# Fitting a nanobody to the H72 and F22 surface of an MmcQ-like protein

The target is an MmcQ-like protein, and the sequence shown may be only one domain of it. The binder is a nanobody, a single antibody domain that makes contact through three loops, CDR1, CDR2 and CDR3.

Target, MmcQ-like protein: MDIEQIRDFYLKLDYVSESFPFDDTVLVFKVGSKMFGYIPLDREEPYICLKCDPDRAIDLRAHYDAIEPAYHMNKAHWNGLHLRRGLPRELVLDLVQHSYDLVWRGLTKKERERLKSTASNP

Binder, starting design: EVQLVESGGGLVQAGGSLRLSCAASGSDPDIYMSRWYRQAPGKQRELVASINSRGRTKYVDSVKGRFTISRDNAENTLYLQMNSLKPEDTAVYYCWDAIMNDGPVAYWGQGTQVTVSS

Co-folded model of the target and the binder:
């Protein structure tokens, strides 16, 4: 998968926004107020950062050379995925969904209810 | 939480040099990007220089060739070497650090005064 396909998948998820918090090389995706995806656009090869359950992250890094602790991130909770190093498409999409779900569950009940009521606008 | 403390400001004659330092303290953060900003009296705060985690630097045109931003990761300290100073460089200089960690967040220093006399 390439960065544009991943970005399109992110933006189809509910309540997602994208932004460049520092400069045009730092692309961040949030659900509500919390980041679930980060894409450094100034790397030589495509690379995405996703939140992961810590035990699952250890297992993934042991199984896939393309998966490592995310650079500059909380290493226990964030994986870096090298998209050109043979990761199955289905796995990449599953890990995107996994990150989204983790961050969604981490929102307060009030924030989730607020997002749901806003999204049902006329 | 990160605290940033600038030092090295002061009064200097035109053509002189100063080296500003910005020490990061508090948590032991993995700094993603650092910048120097300045604010002259009656003006808006402006970017002066930036350095990213890979050492790539950017400068505003008015300081290119005179100022050098650098970072010592071992000391967790940001520097601004300011040469060939001009009266128009007079400002309060602020350091700025950004981290990614679990989400993007930035911290500001309190500022250090630089005054360049003619």
């Amino acid at each position: 998968m390439d960065i544009e396909q991943i970005r399109d998948f992110y933006l189809k998820l509910d309540y997602v926004s994208e932004s460049f918090p520092f400069d045009d090389t730092v692309l961040v995706f949030k659900v509500g107020s919390k980041m679930f995806g980060y894409i450094p656009l100034d790397r030589e090869e495509p690379y995405i950062c996703l939140k992961c359950d810590p035990d699952r992250a250890i297992d993934l890094r042991a199984h896939y050379d393309a998966i490592e602790p995310a650079y500059h991130m909380n290493k226990a909770h964030w994986n870096g995925l090298h998209l050109r190093r043979g990761l199955p498409r289905e796995l990449v999409l599953d890990l995107v969904q996994h990150s989204y779900d983790l961050v969604w569950r981490g929102l307060t009940k009030k924030e989730r209810e607020r997002l749901k009521s806003t999204a049902s606008n006329p | 939480e990160v605290q940033l403390v600038e030092s090295g400001g002061g009064l200097v004659q035109a053509g002189g040099s100063l080296r500003l330092s910005c020490a990061a303290s508090g948590s032991d953060p993995d700094i993603y990007m650092s910048r120097w900003y300045r604010q002259a009296p009656g003006k808006q705060r402006e970017l002066v220089a930036s350095i990213n985690s890979r050492g790539r630097t950017k400068y505003v045109d008015s300081v290119k060739g005179r100022f050098t931003i650098s970072r010592d990761n071992a000391e967790n300290t940001l520097y601004l070497q300011m040469n060939s100073l001009k009266p128009e460089d007079t400002a309060v200089y602020y350091c700025w650090d950004a981290i990614m960690n679990d989400g993007p967040v930035a911290y500001w220093g309190q500022g250090t005064q630089v005054t360049v006399s003619s």

Residues are numbered sequentially along each chain, so the binder's numbers may differ from those of antibody schemes. Structures and outcomes alike are computed, not measured: each effect comes from comparing how a structure prediction model rates the interfaces.

## The site

The target offers a greasy patch, made of P21, F22, V26, V28, M35 and Y38, beside a polar loop that runs from Y71 to K75. D42 and R43 lie at another edge. In the starting design, CDR1 and CDR2 reach H72 through D30, Y32 and S53, while R54 forms a salt bridge with D42. R35 hydrogen-bonds to the backbone of F22. CDR3 lays W96, A98, M100 and P104 over the greasy patch, and N101 and D102 bond to the polar loop.

Each mutant below is built from the best design so far and compared with it.

## H72 and the ends of the loops

What happens when D30S, Y32D and W96A are made together? In the binder, D30 hydrogen-bonds to H72 and lies against it. Y32 nestles among V26, Y38 and H72, with a hydrogen bond to Y38, and W96 covers F22.

Result: this mutant is expected to be a much weaker binder, so the starting design remains the best design so far. The model finds no docking it trusts, and no new contacts can be read. A likely contributor is Y32D, which puts a charge where an aromatic ring sat against greasy neighbours, but the three mutations are not separated.

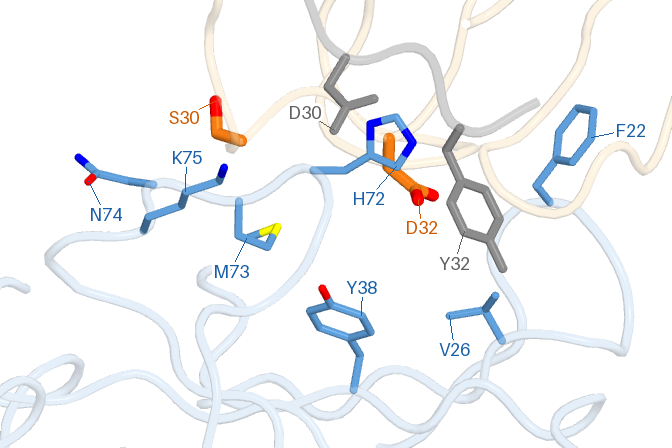
Close-up of D30S and Y32D, with old side chains gray, new ones orange and target residues, including V26, Y38 and H72, blue. Dashes in these pictures mark polar contacts in a single prediction; the description keeps to bonds found in a majority of the models.

Can the binder take more bulk through S53R, A98L and G103P? S53, in CDR2, hydrogen-bonds to H72 and rests on it. A98 sits against F22, and G103 only grazes M35.

Result: predicted binding is far weaker, and the mutant is set aside. Again the model offers no dependable placement. All three new side chains are larger than the old ones, so crowding is a plausible cause, though not one that can be pinned to a single position.

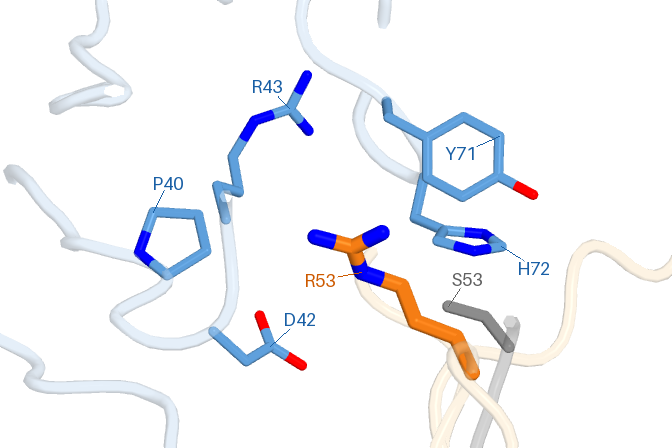
Close-up of S53R, with target residues including D42, Y71 and H72.

How does the interface respond to D30Y with N101M? D30 holds H72 by a hydrogen bond and by contact. N101, near the tip of CDR3, shares backbone hydrogen bonds with H72 and N74, and its side chain bonds to the backbone of N74.

Result: the modelled interaction gets weaker, and the best design so far stays in place. Y30 still lies against H72 but has no hydrogen bond to it. M101 has only slight contact with M35, M73 and W78, and Y32 loses its contacts with Y38 and H72. Methionine's side chain is nonpolar and cannot replace asparagine's hydrogen bond, which probably contributes.

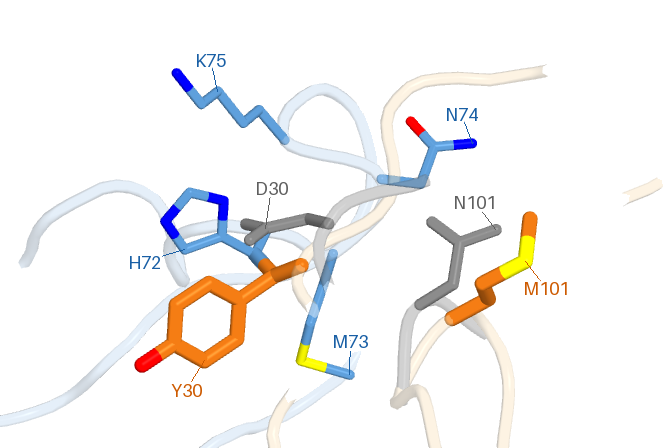
Close-up of D30Y and N101M, with target residues H72, M73, N74 and K75.

## Y32, R35 and their neighbours

What do Y32D, R35S and S53D do as a set? Y32 contacts V26, Y38 and H72, R35 bonds to the backbone of F22, and S53 bonds to H72.

Result: a much weaker binder is expected, and nothing is carried forward. The model gives no reliable arrangement. Serine is too short to stand in for arginine's long, charged side chain, which may matter here alongside the two added acids.

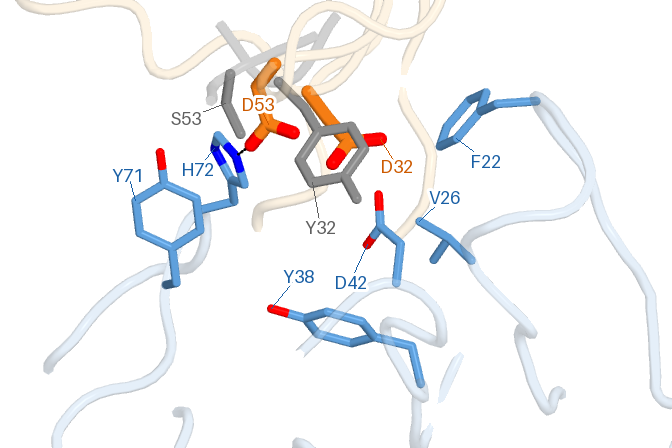
Close-up of Y32D and S53D, with target residues including Y38, D42 and H72.

Would Y32G, N101D and P104V be tolerated? Y32 supplies the aromatic ring near V26, Y38 and H72. N101 bonds to H72 and N74, and P104 touches P21, F22, V28 and M35.

Result: predicted binding drops by a large margin, so the best design so far is unchanged. No confident contacts are left to compare. Glycine has no side chain with which to fill the space of the tyrosine ring, a probable part of the loss, but the other two mutations may share in it.

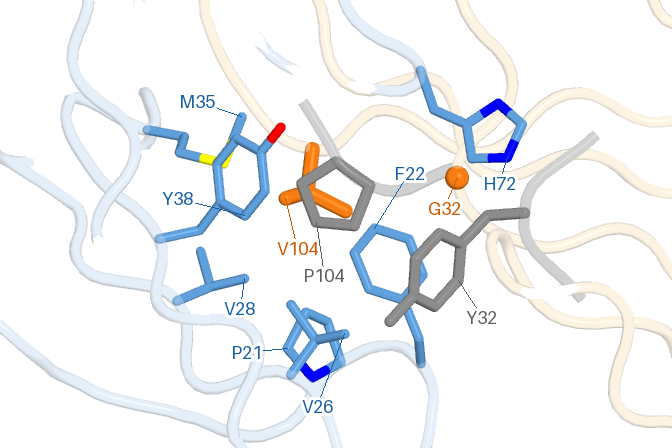
Close-up of Y32G and P104V, with target residues including F22, V26, Y38 and H72.

What if three polar groups give way to greasy ones, as in Y32F, R35L and N101L? Y32F removes only the hydroxyl that bonds to Y38. R35L removes the group that bonds to the backbone of F22, and N101L the one that bonds to the backbone of N74.

Result: the modelled interaction becomes far weaker, and the mutant is not kept. The model cannot place it with confidence. Leucine can make neither side-chain hydrogen bond, which offers one reason. Y32F cannot be judged from this combination.

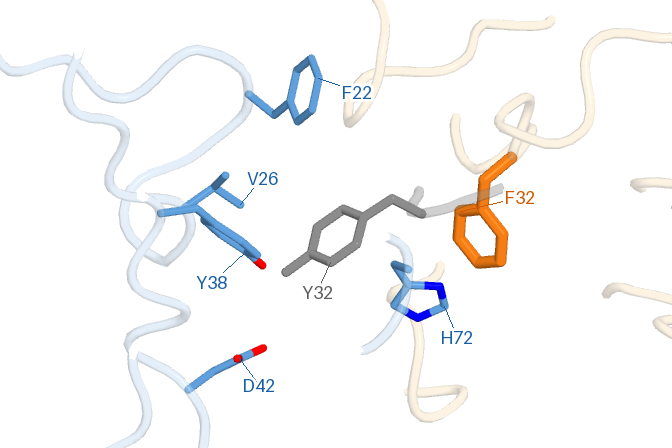
Close-up of Y32F, the variant laid onto the earlier design's pose, with target residues including F22, V26, Y38 and H72.

## The CDR3 tip beside N74

How does CDR3 fare with I99T, N101R and V105K? I99 and V105 are only marginally in contact with F22. N101 has its backbone bonds to H72 and N74 and its side-chain bond to the backbone of N74.

Result: this mutant is expected to be a stronger binder and becomes the best design so far. R101 now lies against N74 without the old hydrogen bonds, while T99 and K105 remain marginal. Elsewhere, R35 gains a salt bridge with D23, N52 bonds to D42, and the backbone of I31 bonds to H72. Some contacts disappear, including Y32's bond to Y38. The new charge pairing at D23 may help, but credit cannot be divided among the three mutations.

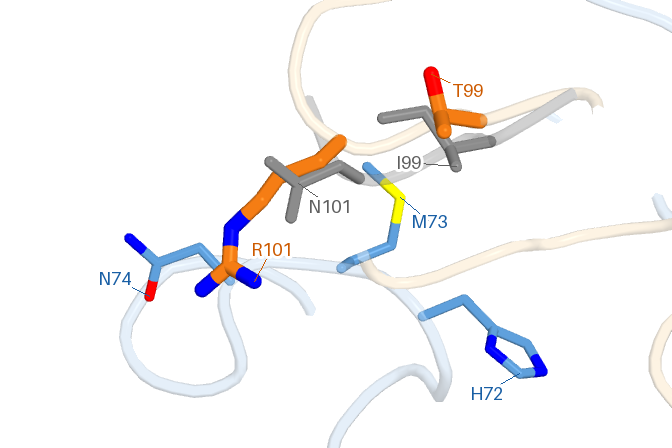
Close-up of I99T and N101R, with target residues H72, M73 and N74.

Now consider P29Y, I31F and R101D. P29 has no steady contact with the target, I31 bonds to H72 through its backbone, and R101 rests on N74.

Result: predicted binding is weaker, and R101 is retained with the rest of the best design so far. D101 regains backbone bonds to H72 and N74 and a side-chain bond to the backbone of N74, and Y32 bonds to Y38 again. Against this, R35 loses its salt bridge with D23, F31 merely brushes H72, and R54 moves off R43. The tally of hydrogen bonds therefore does not explain the outcome; the lost charge pairing is one possible factor.

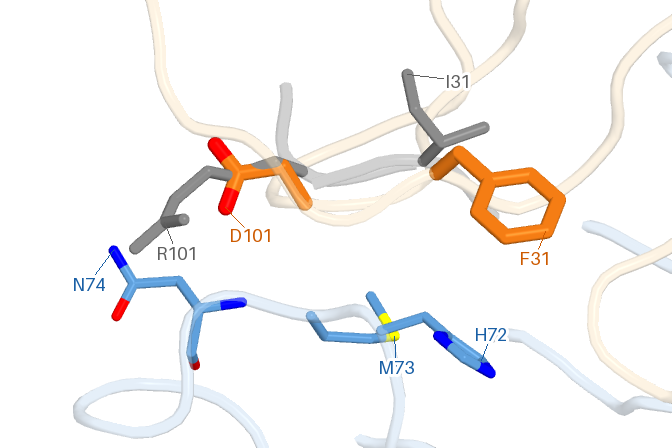
Close-up of I31F and R101D, with target residues H72, M73 and N74.

Can smaller side chains serve in D30S and Y32S, with W96I beside F22? D30 bonds to H72, Y32 lies against Y38 and H72, and W96 covers F22.

Result: the mutant is predicted to bind far more weakly and is dropped. The model has no trustworthy pose for it. Two aromatic side chains are gone, so a loss of broad, greasy contact is a reasonable inference, without showing which matters more.

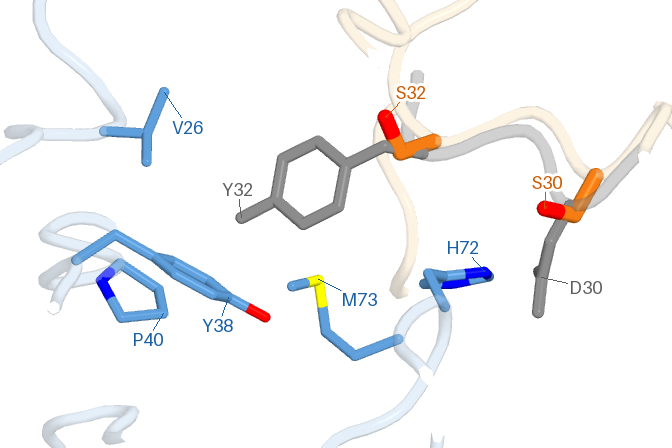
Close-up of D30S and Y32S, the variant laid onto the earlier design's pose, with target residues including V26, Y38 and H72.

What follows from I31S and G103F? I31 uses its backbone to bond to H72, and G103 makes only slight contact with M35.

Result: a much weaker modelled interaction, so neither mutation is carried forward. Yet S31 keeps the backbone bond, F103 still makes only slight contact with M35, and R101 gains a backbone bond with H72. P104 loses its contacts with V28 and K30. The bulk of phenylalanine in place of glycine may disturb the neighbouring P104, but the contacts do not account for so large a drop.

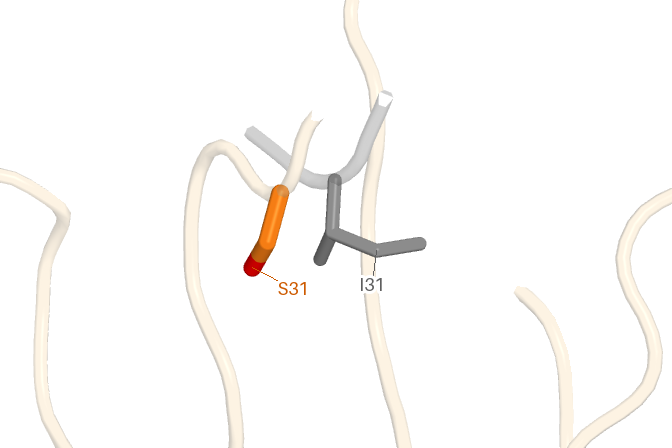
Close-up of I31S, where no target residue is close enough to be drawn.

## R35 and the CDR2 edge

Is the pair R35S and R101Y acceptable? R35 bonds to the backbone of F22 and forms a salt bridge with D23. R101 lies against N74.

Result: predicted binding is far weaker, leaving the best design so far as it was. The docking is too uncertain to read new contacts. Both mutations remove a positive charge, and serine cannot form the salt bridge with D23, a likely though unisolated cause.

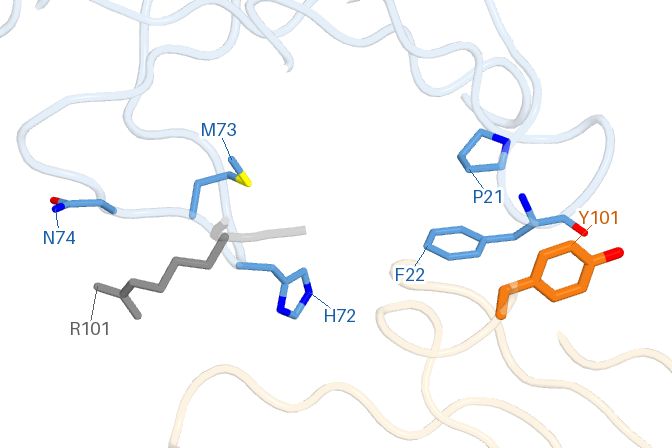
Close-up of R101Y, the variant laid onto the earlier design's pose, with target residues including H72, M73 and N74.

What does D30E bring when it arrives with R101D? D30 bonds to H72 and rests on it, and R101 contacts N74.

Result: the mutant is expected to be a weaker binder and is not adopted. E30 keeps the contacts with H72 and adds a side-chain bond to its backbone. D101 bonds to N74, and its backbone also bonds to W78. Meanwhile R35 loses its salt bridge with D23, and N52 its bond to D42. As local contacts at both mutated positions increase, they do not explain the decline.

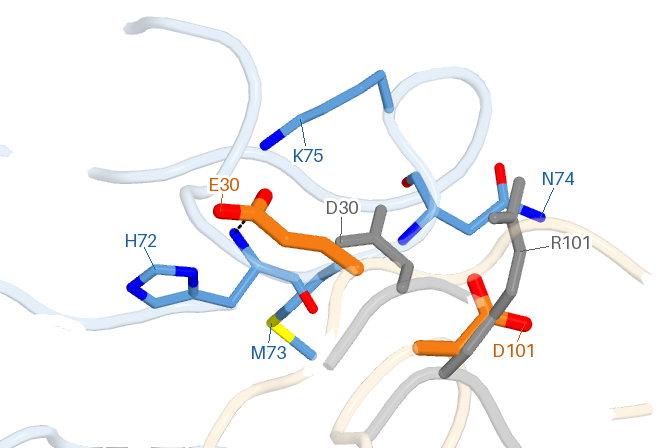
Close-up of D30E and R101D, with target residues H72, M73, N74 and K75.

Could R35Q and S53K work together? R35 bonds to the backbone of F22 and pairs with D23, while S53 bonds to H72 through its backbone.

Result: the modelled interaction gets weaker, and both original residues stay. Q35 is left with only a faint contact with D23. K53 lies against H72 but lacks the former bond, and M33 shifts from F22 to D23. Glutamine is uncharged, so it cannot replace arginine's salt bridge; that probably contributes.

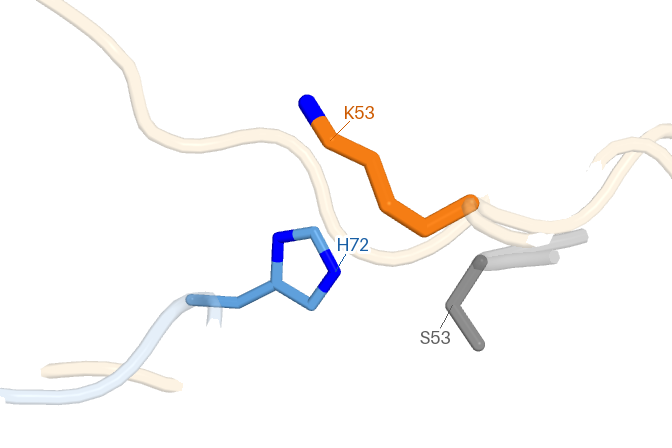
Close-up of S53K, with target residue H72.

How much do R54K and T99I change? R54 lies against the target's R43 despite their like charges, and T99 makes slight contact with F22.

Result: weaker binding is predicted, so R54 and T99 remain. K54 is still near R43 but no longer rests on it, I99 does no more than T99 did, and M33 loses its contact with F22. Lysine keeps the positive charge but has a differently shaped end group, which may cover R43 less well.

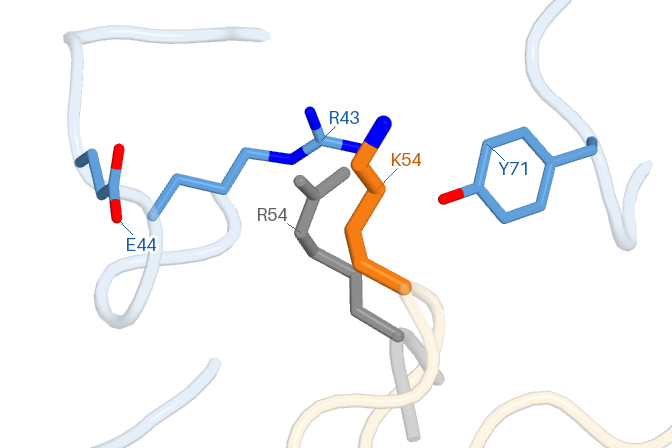
Close-up of R54K, with target residues R43, E44 and Y71.

## CDR1 against H72 and F22

What becomes of the site with D30N, Y32N and A98I? D30 bonds to H72, Y32 lies against Y38 and H72, and A98 touches F22.

Result: this is expected to be a much weaker binder, and it is discarded. No pose is firm enough to interpret. Asparagine at position 32 is polar and lacks an aromatic ring, a poor match for Y38 and its greasy surroundings, though the other mutations may also do harm.

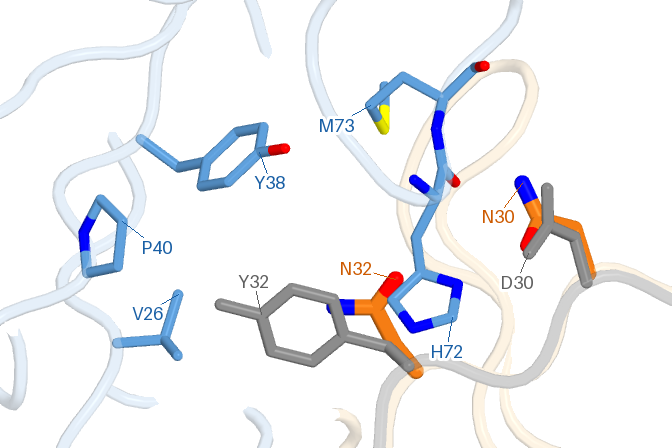
Close-up of D30N and Y32N, with target residues including V26, Y38 and H72.

Do R35G, S53K and R56Y suit the surface? R35 bonds to the backbone of F22 and pairs with D23, S53 bonds to H72 through its backbone, and R56 forms a salt bridge with E44.

Result: predicted binding falls sharply, and the best design so far is kept. The model reaches no clear docking. Two arginines that pair with target acids are lost, which plausibly costs binding, but the share of each is unknown.

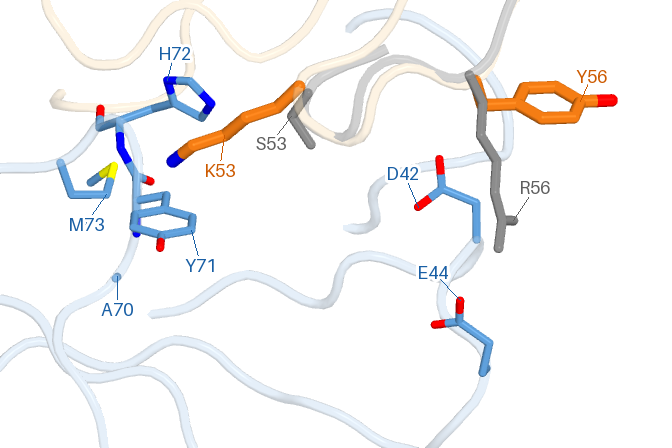
Close-up of S53K and R56Y, the variant laid onto the earlier design's pose, with target residues including D42, E44 and H72.

What does the pair D30E and Y32F do? D30 bonds to H72 and rests on it. Y32 lies against Y38 and H72, and in this background its hydroxyl has no bond to Y38.

Result: predicted binding is stronger, and this mutant becomes the best design so far. E30 bonds to both the side chain and the backbone of H72 and forms a salt bridge with K75. F32 touches F22, V26, Y38 and H72, while D102 and the backbone of R101 gain bonds to N74. R35 loses its salt bridge with D23, yet the outcome still improves. Greasy F32 among greasy neighbours and acidic E30 near basic K75 are both sensible matches, but the pair is not split.

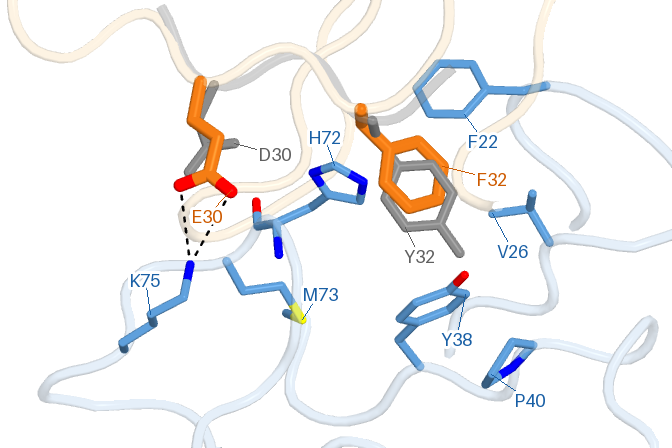
Close-up of D30E and Y32F, with target residues including F22, Y38, H72 and K75.

And R35S with M100K? R35 bonds to the backbone of F22, and M100 sits among F22, M35 and Y38.

Result: the modelled interaction is far weaker, and the mutant is rejected. The binder adopts a different pose, in which S35 bonds to the target's R7 and K100 has no steady contact. A charged lysine suits the greasy patch poorly, which may help explain the shift, as may the loss of R35.

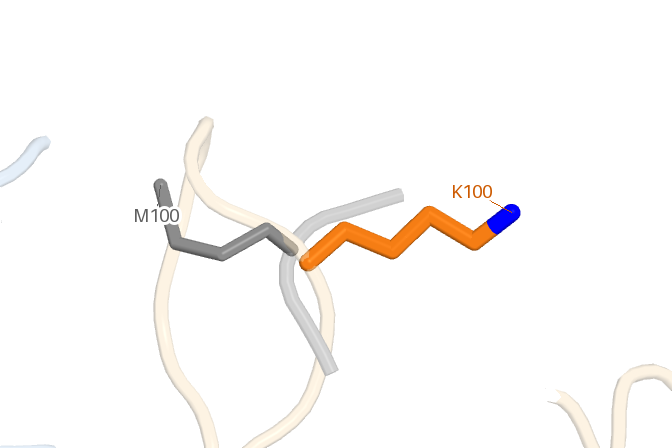
Close-up of M100K, the old binder laid onto the new pose, where no target residue is close enough to be drawn.

## What this target wants from a binder

The overall best is the design carrying I99T, N101R, V105K, D30E and Y32F, which is predicted to bind more strongly than the start.

Final design: EVQLVESGGGLVQAGGSLRLSCAASGSDPEIFMSRWYRQAPGKQRELVASINSRGRTKYVDSVKGRFTISRDNAENTLYLQMNSLKPEDTAVYYCWDATMRDGPKAYWGQGTQVTVSS

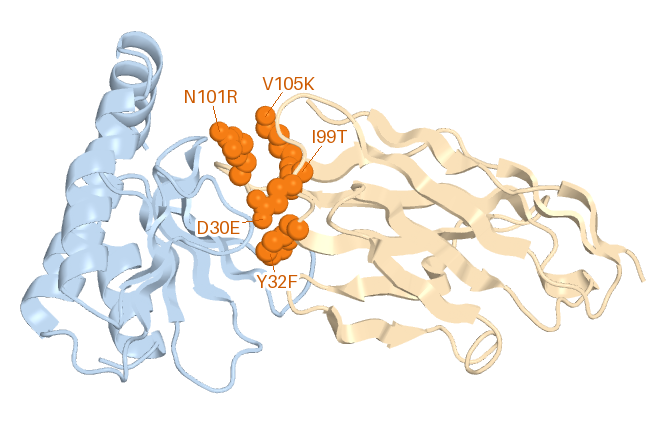
The whole final complex, with the target pale blue, the binder pale orange and the side chains that differ from the start shown as orange spheres.

Every mutant combines mutations, so these lessons describe what the predictions favor, not proven single effects.

At position 32, they favor an aromatic side chain facing V26, Y38 and H72. Phenylalanine appears in the best design, while aspartate, glycine, serine and asparagine occur only in much weaker mutants. At position 30, an acid suits H72 and can reach K75; serine, asparagine and tyrosine appear only in weaker mutants. Glutamate appears in one weaker and one stronger combination, so its benefit depends on its company or remains unproven.

Position 35 favors a long, positively charged arginine that can bond to the backbone of F22. Serine, leucine, glutamine and glycine all accompany weaker predictions. The salt bridge with D23 seems helpful at most, since the best design lacks it.

In CDR3, the greasy patch is best met by W96, small A98, M100 and P104. Replacements there appear only in much weaker mutants, so cutting back W96, enlarging A98 or placing a charge at 100 is best avoided. At position 101, arginine beside N74 is favored over aspartate, methionine, leucine and tyrosine, even though aspartate can make more hydrogen bonds.

In CDR2, small S53 beside H72 is the safer choice over arginine, lysine or aspartate, and keeping R54 and R56 is prudent. Above all, a longer list of contacts does not guarantee a stronger prediction: the greasy core and the polar rim have to fit together.